Q: What are the target and the starting design, and how do they sit together?

A: The target is ribosome-binding factor A from a Pseudomonadota bacterium, and the binder is a 90-residue minibinder.

Target sequence: MPSRPSGGGRLVRLESQVQRVLAELVAREVKDPRVGPLTITQVKLAPDLSIARVYYVPFGGGAGADIEEGLAAAAGFLRGEVGRRAGLRHAPKLEFIFDDSFDRAERLNALIDSANRPRES

Starting binder: QEAEELVDLVEDLFLNNPDDDVVIRISPEFDDDGNLYVFINFDDDGGGLYASFVIRFNGDDSLEERIRHVRRIYRINKLRRRERRLERRQ

Folding the sequences together gives this model.
């Protein structure tokens, strides 16, 4: 028996494997012009493997409707390839999430700085 | 030329990582259309955690835009690795 679906360490390893597969697929195999260059930054799998939340950052930093539409159009292809390449009998549904974590932190800091800026000169 | 400078910068940025228990491998690849792919792989010998990034650059992108994107990915990766380390300590 090559593997069992148990243990927190196995889920993390599977997340890393899925991330590797998706990173290569999106970079090399998605030809939709709406999906420009982007980088996969994290994959979080639900414990039952029903959903993979796929975080990404487009080149240039901004999310847009075109990228979302292109990823949605590619989702079936990507899901099938993930299942095949990661050896999953039932591939997870892919949810693509713009990774704004760093940008949100920077924007909040700028707002805090402007609100708290001392009158020095 | 510019591709080599970009790969060197990616290596400098990622390999100046203070976390020494992670092996980082960086591999550039070009396609026929002039796009550059930079593969960044993180291998963790002891914990089984690793990450892989593929950064694709179009032939039309400026060096400054490429550097900006690399820095963003580096900082996001640093945040994600900190989160994974904290999760492992549980």
């Amino acid at each position: 028996m090559p593997s069992r679906p148990s243990g927190g360490g196995r889920l993390v390893r599977l997340e890393s494997q899925v991330q590797r597969v998706l990173a290569e697929l999106v970079a090399r195999e998605v030809k939709d012009p709406r999906v420009g260059p982007l980088t996969i930054t994290q994959v979080k799998l639900a414990p039952d493997l029903s959903i993979a939340r796929v975080y990404y950052v487009p080149f240039g930093g901004g999310a847009g409707a075109d990228i979302e539409e292109g990823l949605a159009a590619a989702a079936g292809f990507l899901r099938g390839e993930v299942g095949r390449r990661a050896g999953l009998r039932h591939a997870p549904k892919l949810e693509f999430i713009f990774d704004d974590s760093f940008d949100r932190a920077e924007r909040l800091n700028a707002l805090i700085d402007s609100a708290n800026r001392p009158r020095e000169s | 030329q510019e591709a080599e400078e970009l790969v060197d910068l990616v290596e400098d940025l990622f390999l100046n990582n203070p976390d020494d228990d992670v092996v980082i491998r960086i591999s550039p690849e070009f396609d026929d259309d002039g796009n550059l792919y930079v593969f960044i792989n993180f291998d963790d010998d002891g914990g089984g955690l690793y990450a892989s990034f593929v950064i694709r650059f179009n032939g039309d992108d400026s060096l400054e835009e490429r550097i900006r994107h690399v820095r963003r990915i580096y900082r996001i990766n640093k945040l994600r690795r900190r989160e994974r380390r904290l999760e492992r300590r549980q």

The binder's third strand runs along target Ser16, Gln19 and Arg20, making backbone hydrogen bonds, and its first two strands reach target Ala27 and Arg28. A binder loop meets target Pro37 and Phe59, while the binder's second helix lies across target Thr39, Thr41, Val57 and Phe102. Every structure and binding effect described here is predicted by computation, not measured.

Q: What does Asn58Gly do in the binder's loop?

A: It is computed to be about neutral, so the starting design remains the baseline, the best design so far. Glycine gives up asparagine's contact with target Pro37, and binder Arg56 and Phe57 lose their packing too, while binder Phe39 picks up target Glu24. These loop contacts seem dispensable here.

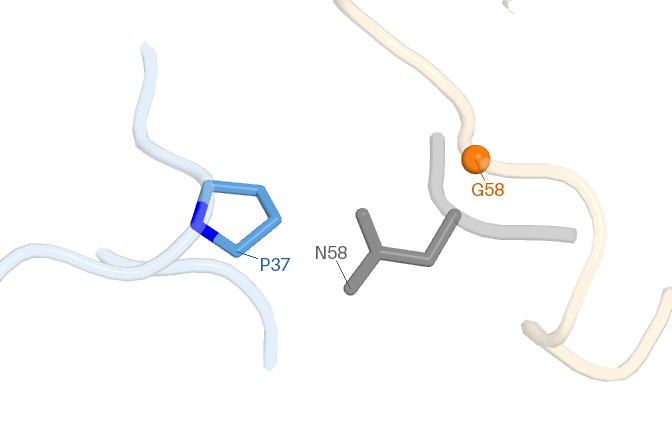
Binder Asn58Gly beside target Pro37, with the old side chain gray, the new one orange and target residues blue. Dashes in these pictures mark polar contacts in a single prediction; a bond that most other predictions lack is treated as absent in the text.

Q: And Phe53Lys + Asn58Lys?

A: That is a large predicted loss, with no reliable docking. Binder Phe53 rests on target Thr39 and Thr41, and Asn58 on target Pro37. Burying a charge in place of the ring could be costly, but the two mutations are not tested apart.

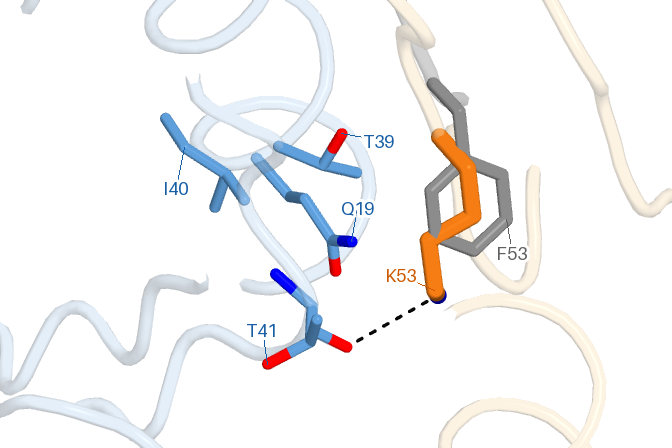
Binder Phe53Lys with target Gln19, Thr39, Ile40 and Thr41.

Q: How does Tyr50Arg, on the third strand, fare?

A: It is level with the baseline by the score and is not kept. Either residue hydrogen-bonds to target Ser16 through the backbone, which probably explains the tolerance. The salt bridge from binder Glu87 to target Lys44 disappears at no evident cost.

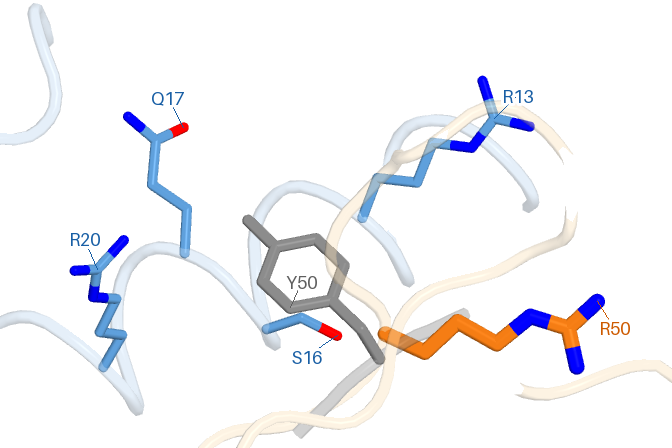
Binder Tyr50Arg with target Arg13, Ser16, Gln17 and Arg20.

Q: What about His69Phe + Ile76Asn in the second helix?

A: The modelled interface deteriorates sharply, leaving no trustworthy pose. Binder His69 hydrogen-bonds to target Thr39 and lies against Val57 and Phe59; binder Ile76 sits among target Thr41, Asp99 and Phe102. Phenylalanine cannot make that hydrogen bond, and asparagine is a polar substitute for a greasy side chain, so either could be responsible.

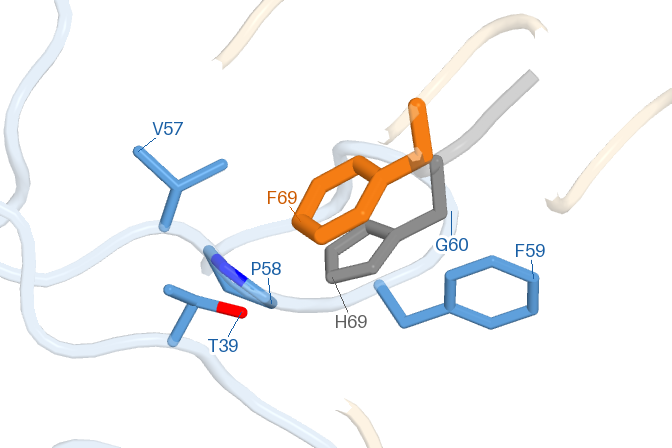
Binder His69Phe with target Thr39, Val57, Pro58 and Phe59.

Q: What happens with Ile76Pro?

A: It is predicted to impair binding severely, and the binder finds no convincing placement. Proline lacks isoleucine's reach toward target Thr41, Asp99 and Phe102. It also has no backbone NH to donate, so it may distort the helix.

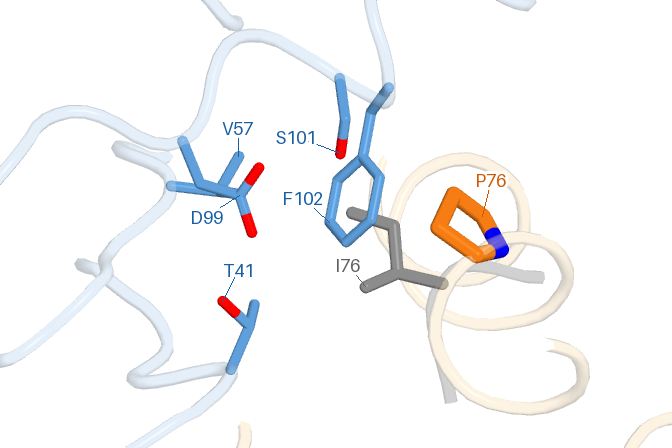
Binder Ile76Pro with target Thr41, Val57, Asp99 and Phe102.

Q: How does Phe39Lys + Leu49Gln compare?

A: The modelled interface is no better or worse, and the baseline stands. Binder position 39 trades packing on target Arg28 for a salt bridge to target Glu24. Binder Gln49 hydrogen-bonds to and leans on target Arg20, where leucine has no stable contact, while binder Arg56 leaves target Pro37. New polar contacts need not add up to a gain, perhaps because they displace bound water.

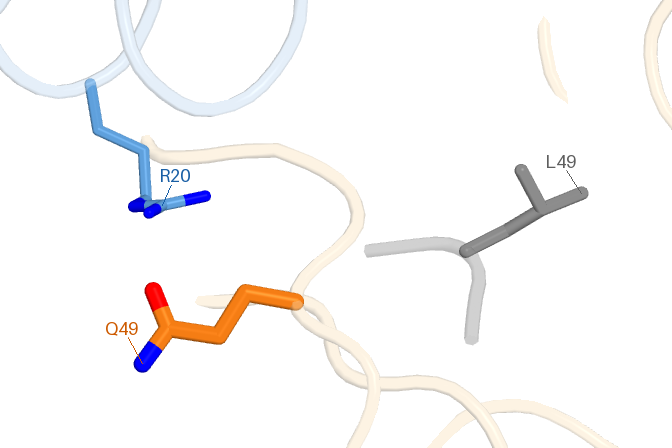
Binder Leu49Gln near target Arg20, with the old binder overlaid on the new pose.

Q: What comes of Phe57Tyr + Glu83Asn?

A: The pair is computed to be strongly unfavorable, and its docking is uncertain. In the baseline, binder Phe57 packs against target Phe59, and binder Glu83 only grazes target Gln42. The added hydroxyl may be unwelcome in the loop, though these modest contacts do not explain so large an effect.

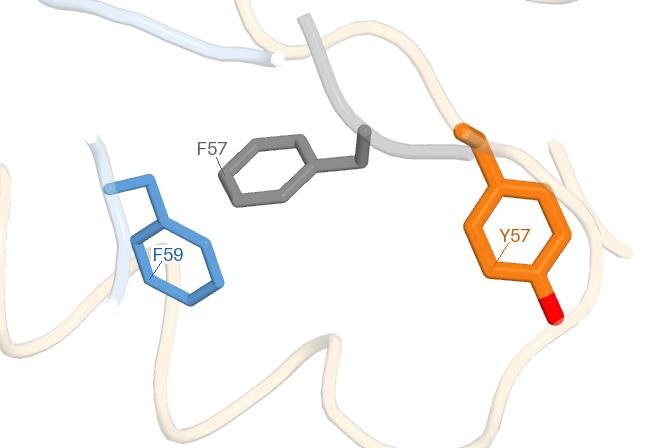
Binder Phe57Tyr beside target Phe59.

Q: And Glu65Gln + Ile73Met?

A: This variant is far inferior by the score, with no dependable pose. Binder Glu65 lies against target Phe59, and binder Ile73 against target Thr39 and Val57. Long, flexible methionine may fit less snugly than branched isoleucine, but the lost charge could also matter.

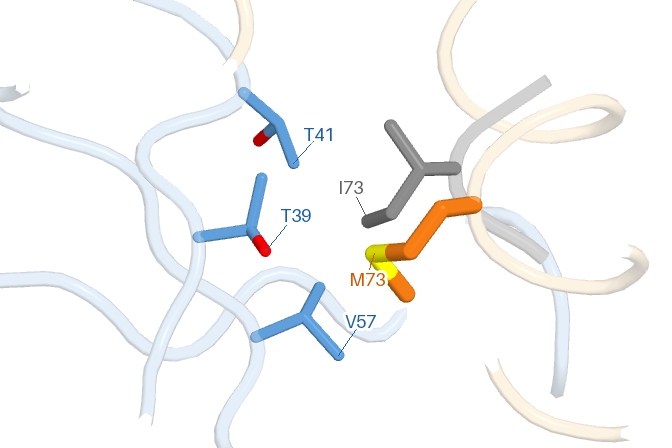
Binder Ile73Met with target Thr39, Thr41 and Val57.

Q: What does Phe53Tyr + Asp61Ser do?

A: It is predicted to improve binding and becomes the baseline. Binder Tyr53 keeps a ring on target Thr39 and Thr41, Ser61 still touches target Phe59, and binder Asn58 now reaches Phe59 too. A hydroxyl may suit the threonines, or removing a charge beside the target's ring may help; neither mutation can take sole credit.

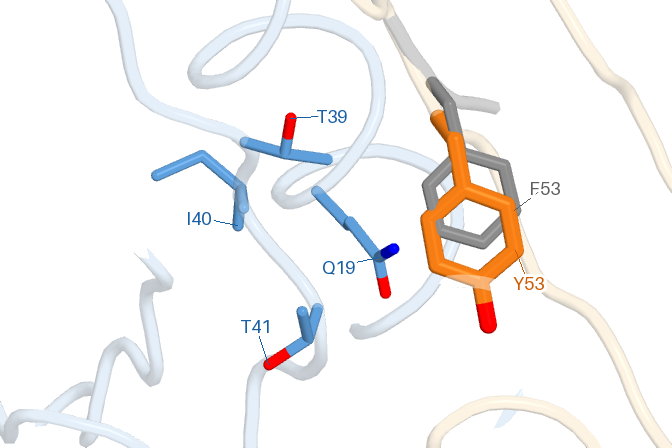
Binder Phe53Tyr with target Gln19, Thr39, Ile40 and Thr41.

Q: On that baseline, how does Phe39Tyr + Val54Glu fare?

A: The modelled interface deteriorates. Binder Phe39 packs on target Glu24 and Arg28, and Val54 on target Ala23, Glu24 and Ala27. Their replacements instead make a hydrogen bond and a salt bridge, respectively, to target Arg28. Binder Glu29 loses its own bridge to that arginine, and binder Tyr37 lets go of target Ala27. The variant appears to sacrifice nonpolar packing to compete for an already paired charge.

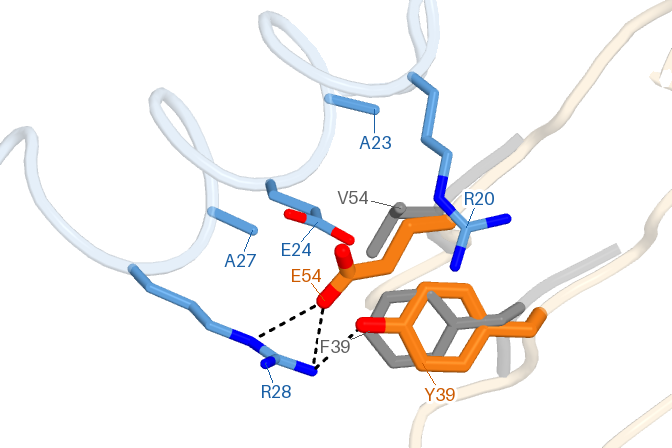
Binder Phe39Tyr + Val54Glu with target Ala23, Glu24, Ala27 and Arg28.

Q: What about His69Lys?

A: A large predicted loss follows, and no pose is credible. Binder His69 offers a flat ring to target Phe59 and a hydrogen bond to target Thr39. Lysine can donate hydrogen bonds, but a flexible, charged chain is probably a poor match for this site.

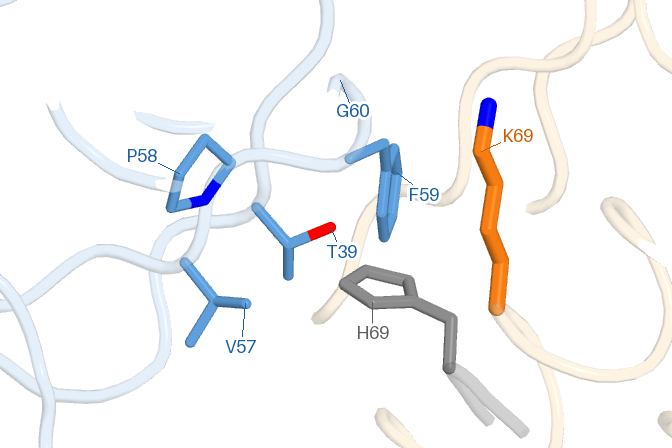
Binder His69Lys with target Thr39, Val57, Pro58 and Phe59.

Q: And Phe39Ile + Glu83Leu?

A: Together they are computed to be unfavorable. Binder Ile39 does not maintain the ring's packing on target Glu24 and Arg28, and Leu83 drops the faint touch on target Gln42. Binder Tyr37 abandons target Ala27 for a hydrogen bond to Arg28. Thinner coverage of this target helix is a plausible cause.

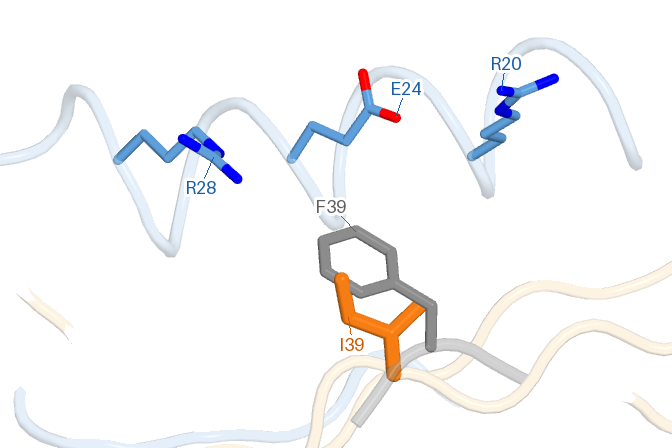
Binder Phe39Ile with target Arg20, Glu24 and Arg28.

Q: What is the effect of Arg72Phe?

A: It is predicted to impair binding. Binder Arg72 packs on target Val57 and Phe102 and forms a salt bridge with Asp103, whereas phenylalanine retains only Phe102. Binder Tyr37 also loses its hydrogen bond to the backbone of target Ala27. The site seems to want both arginine's long stem and its charged tip.

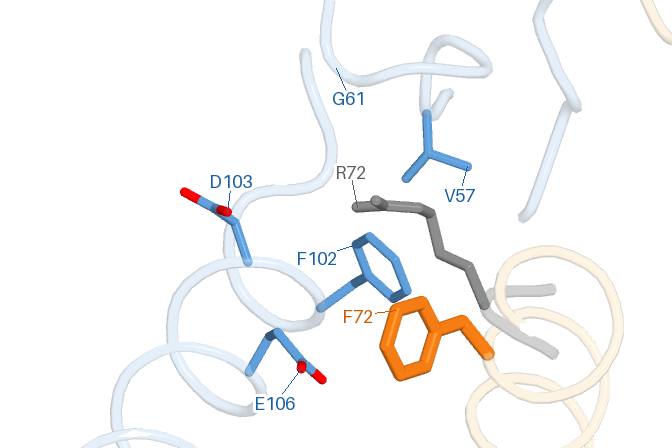
Binder Arg72Phe with target Val57, Phe102, Asp103 and Glu106.

Q: How does His69Tyr compare?

A: The modelled interface improves, and this mutation joins the baseline. Binder Tyr69 preserves histidine's contacts with target Thr39 and Phe59, adds hydrogen bonds to the backbone of target Thr39 and Val57, and packs on Val57 and Pro58. Binder Asn58 also regains target Pro37. A longer ring with a polar tip apparently fills the site while reaching the target's main chain.

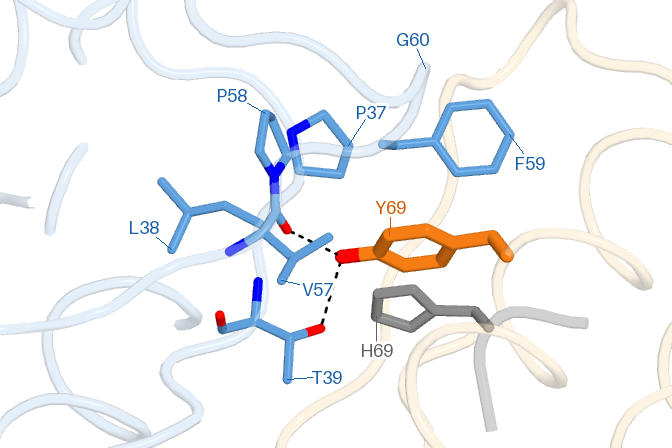
Binder His69Tyr with target Thr39, Val57, Pro58 and Phe59.

Q: What does Phe57Tyr + Glu83Gln do from there?

A: It is much inferior by the score. Binder Tyr57 loses hold of target Phe59, and Gln83 makes no lasting contact. Binder Arg56, Asn58 and Leu79 also slip from target Ala27, Phe59 and Ser101, respectively. Both Tyr57 variants fare badly, which casts suspicion on tyrosine, although both also remove Glu83.

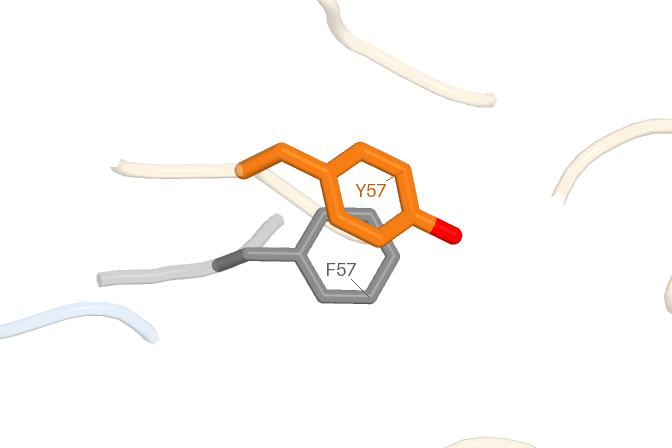
Binder Phe57Tyr, with the old binder overlaid on the new pose and no target residue near enough to draw.

Q: And Leu49Asp + Tyr69Leu?

A: Binding is predicted to be greatly impaired, with no reliable docking. In this baseline, binder Leu49 packs on target Arg20 and bonds to it through the backbone. Leucine at binder position 69 cannot reproduce tyrosine's side-chain hydrogen bonds near target Thr39 and Val57. That fits a need for a polar ring, though Asp49 may contribute.

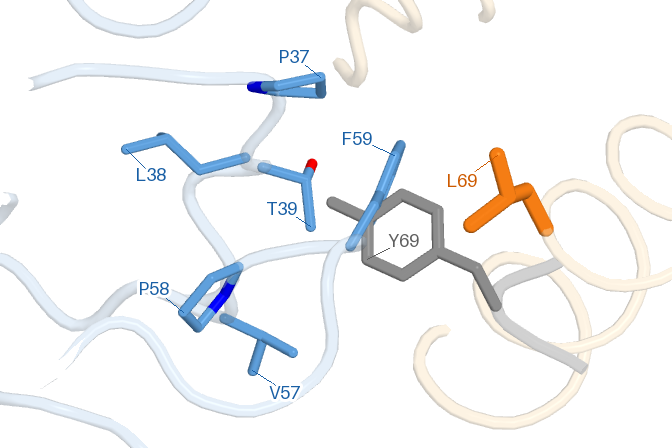
Binder Tyr69Leu with target Thr39, Val57, Pro58 and Phe59.

Q: What comes of Glu29Asp + Glu83Ser?

A: The result is a predicted loss. Binder Asp29 keeps the salt bridge to target Arg28, but binder Tyr37 stops packing on target Ala27, and Ser83 no longer brushes target Gln42. The shorter acid may shift the strands, or Glu83 may matter more than its contact suggests.

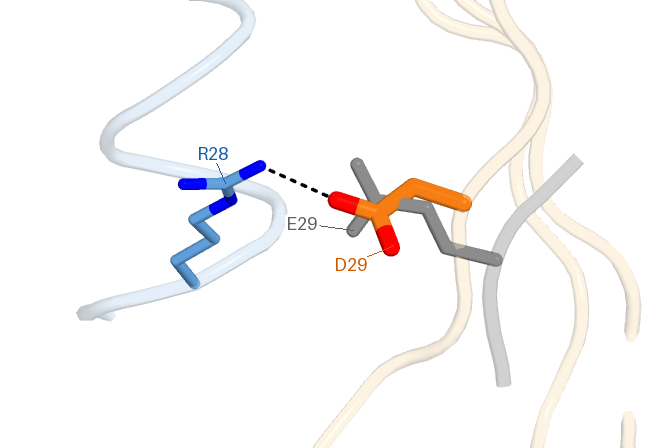
Binder Glu29Asp beside target Arg28.

Q: How does Tyr53Phe + Arg66Ala fare?

A: It is computed to be highly unfavorable. In this baseline, binder Tyr53 packs on target Thr39 and Thr41 and hydrogen-bonds to the Thr41 backbone; phenylalanine keeps only Thr39. Binder Ala66 still touches target Phe59, and binder Arg84 gains target Val12, but binder Arg56 and Asn58 lose packing on target Ala27, Pro37 and Phe59. The hydroxyl looks useful, although shortening Arg66 could also loosen the loop.

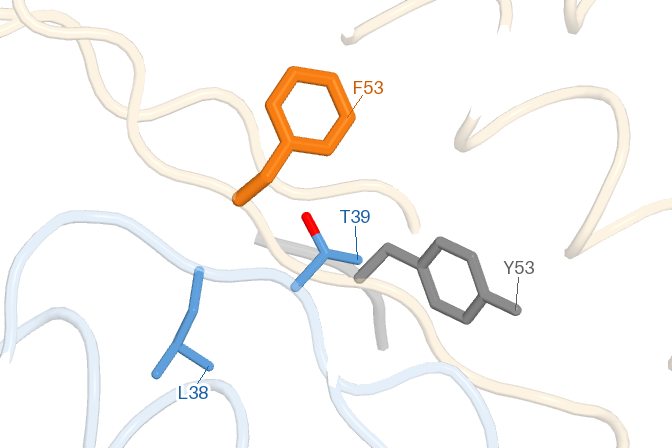
Binder Tyr53Phe near target Leu38 and Thr39, with the old binder overlaid on the new pose.

Q: What about Ser52Val + Glu87Asp?

A: This variant is superior by the score and is carried forward. Binder Val52, like serine, makes a backbone hydrogen bond to target Gln19 and packs on Arg20, while neither acid at binder position 87 holds a contact. The contacts therefore do not explain the gain, though valine's preference for strands might help.

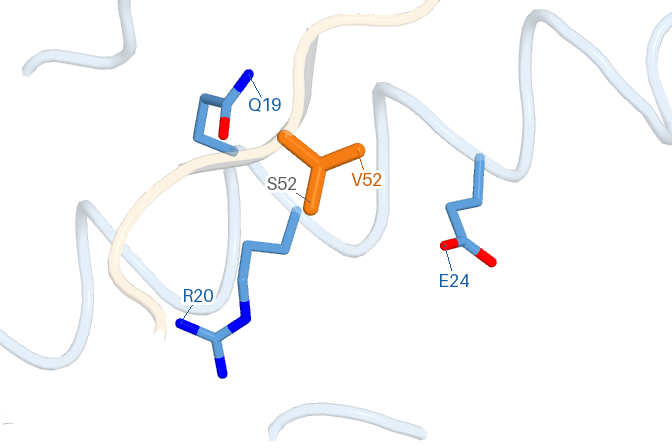
Binder Ser52Val with target Gln19, Arg20 and Glu24.

Q: Which design is best overall?

A: The one carrying Ser52Val + Phe53Tyr + Asp61Ser + His69Tyr + Glu87Asp. It is far superior to the start by the score, and its interface is predicted with confidence.

Final binder: QEAEELVDLVEDLFLNNPDDDVVIRISPEFDDDGNLYVFINFDDDGGGLYAVYVIRFNGDSSLEERIRYVRRIYRINKLRRRERRLDRRQ

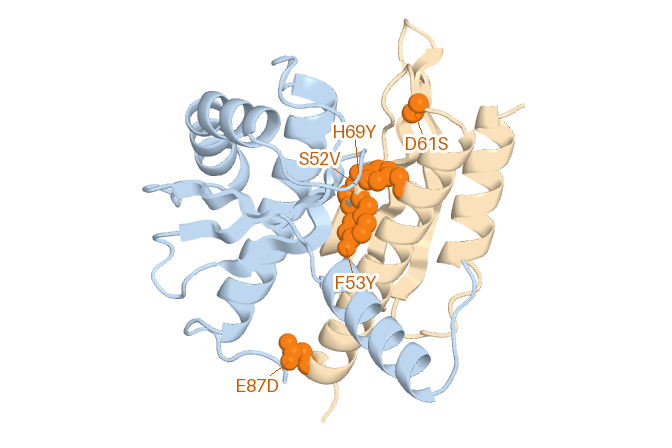
The final complex, with the target pale blue, the binder pale orange and side chains that differ from the start as orange spheres.

Q: What does this target want from a binder?

A: The predictions favor hydrogen-bonding rings around target Thr39, Thr41 and Val57: tyrosine at binder position 69, the only gain from a lone mutation, and probably at 53. They favor a strand bonded through its backbone along target Ser16, Gln19 and Arg20, with valine at binder 52 and latitude at 50. Binder Arg72 suits target Phe102 and Asp103, and binder Glu29 suits target Arg28. Mostly on the evidence of paired mutations, nonpolar side chains are worth keeping at binder Val54, Phe57, Ile73 and Ile76, as are Arg66 and Glu83.

The predictions disfavor lysine at binder 69, phenylalanine at 72 and proline at 76. Less certainly, they disfavor a charge at 53 or 54, tyrosine at 57, and giving up packing on target Ala27 for extra polar contacts with Arg28.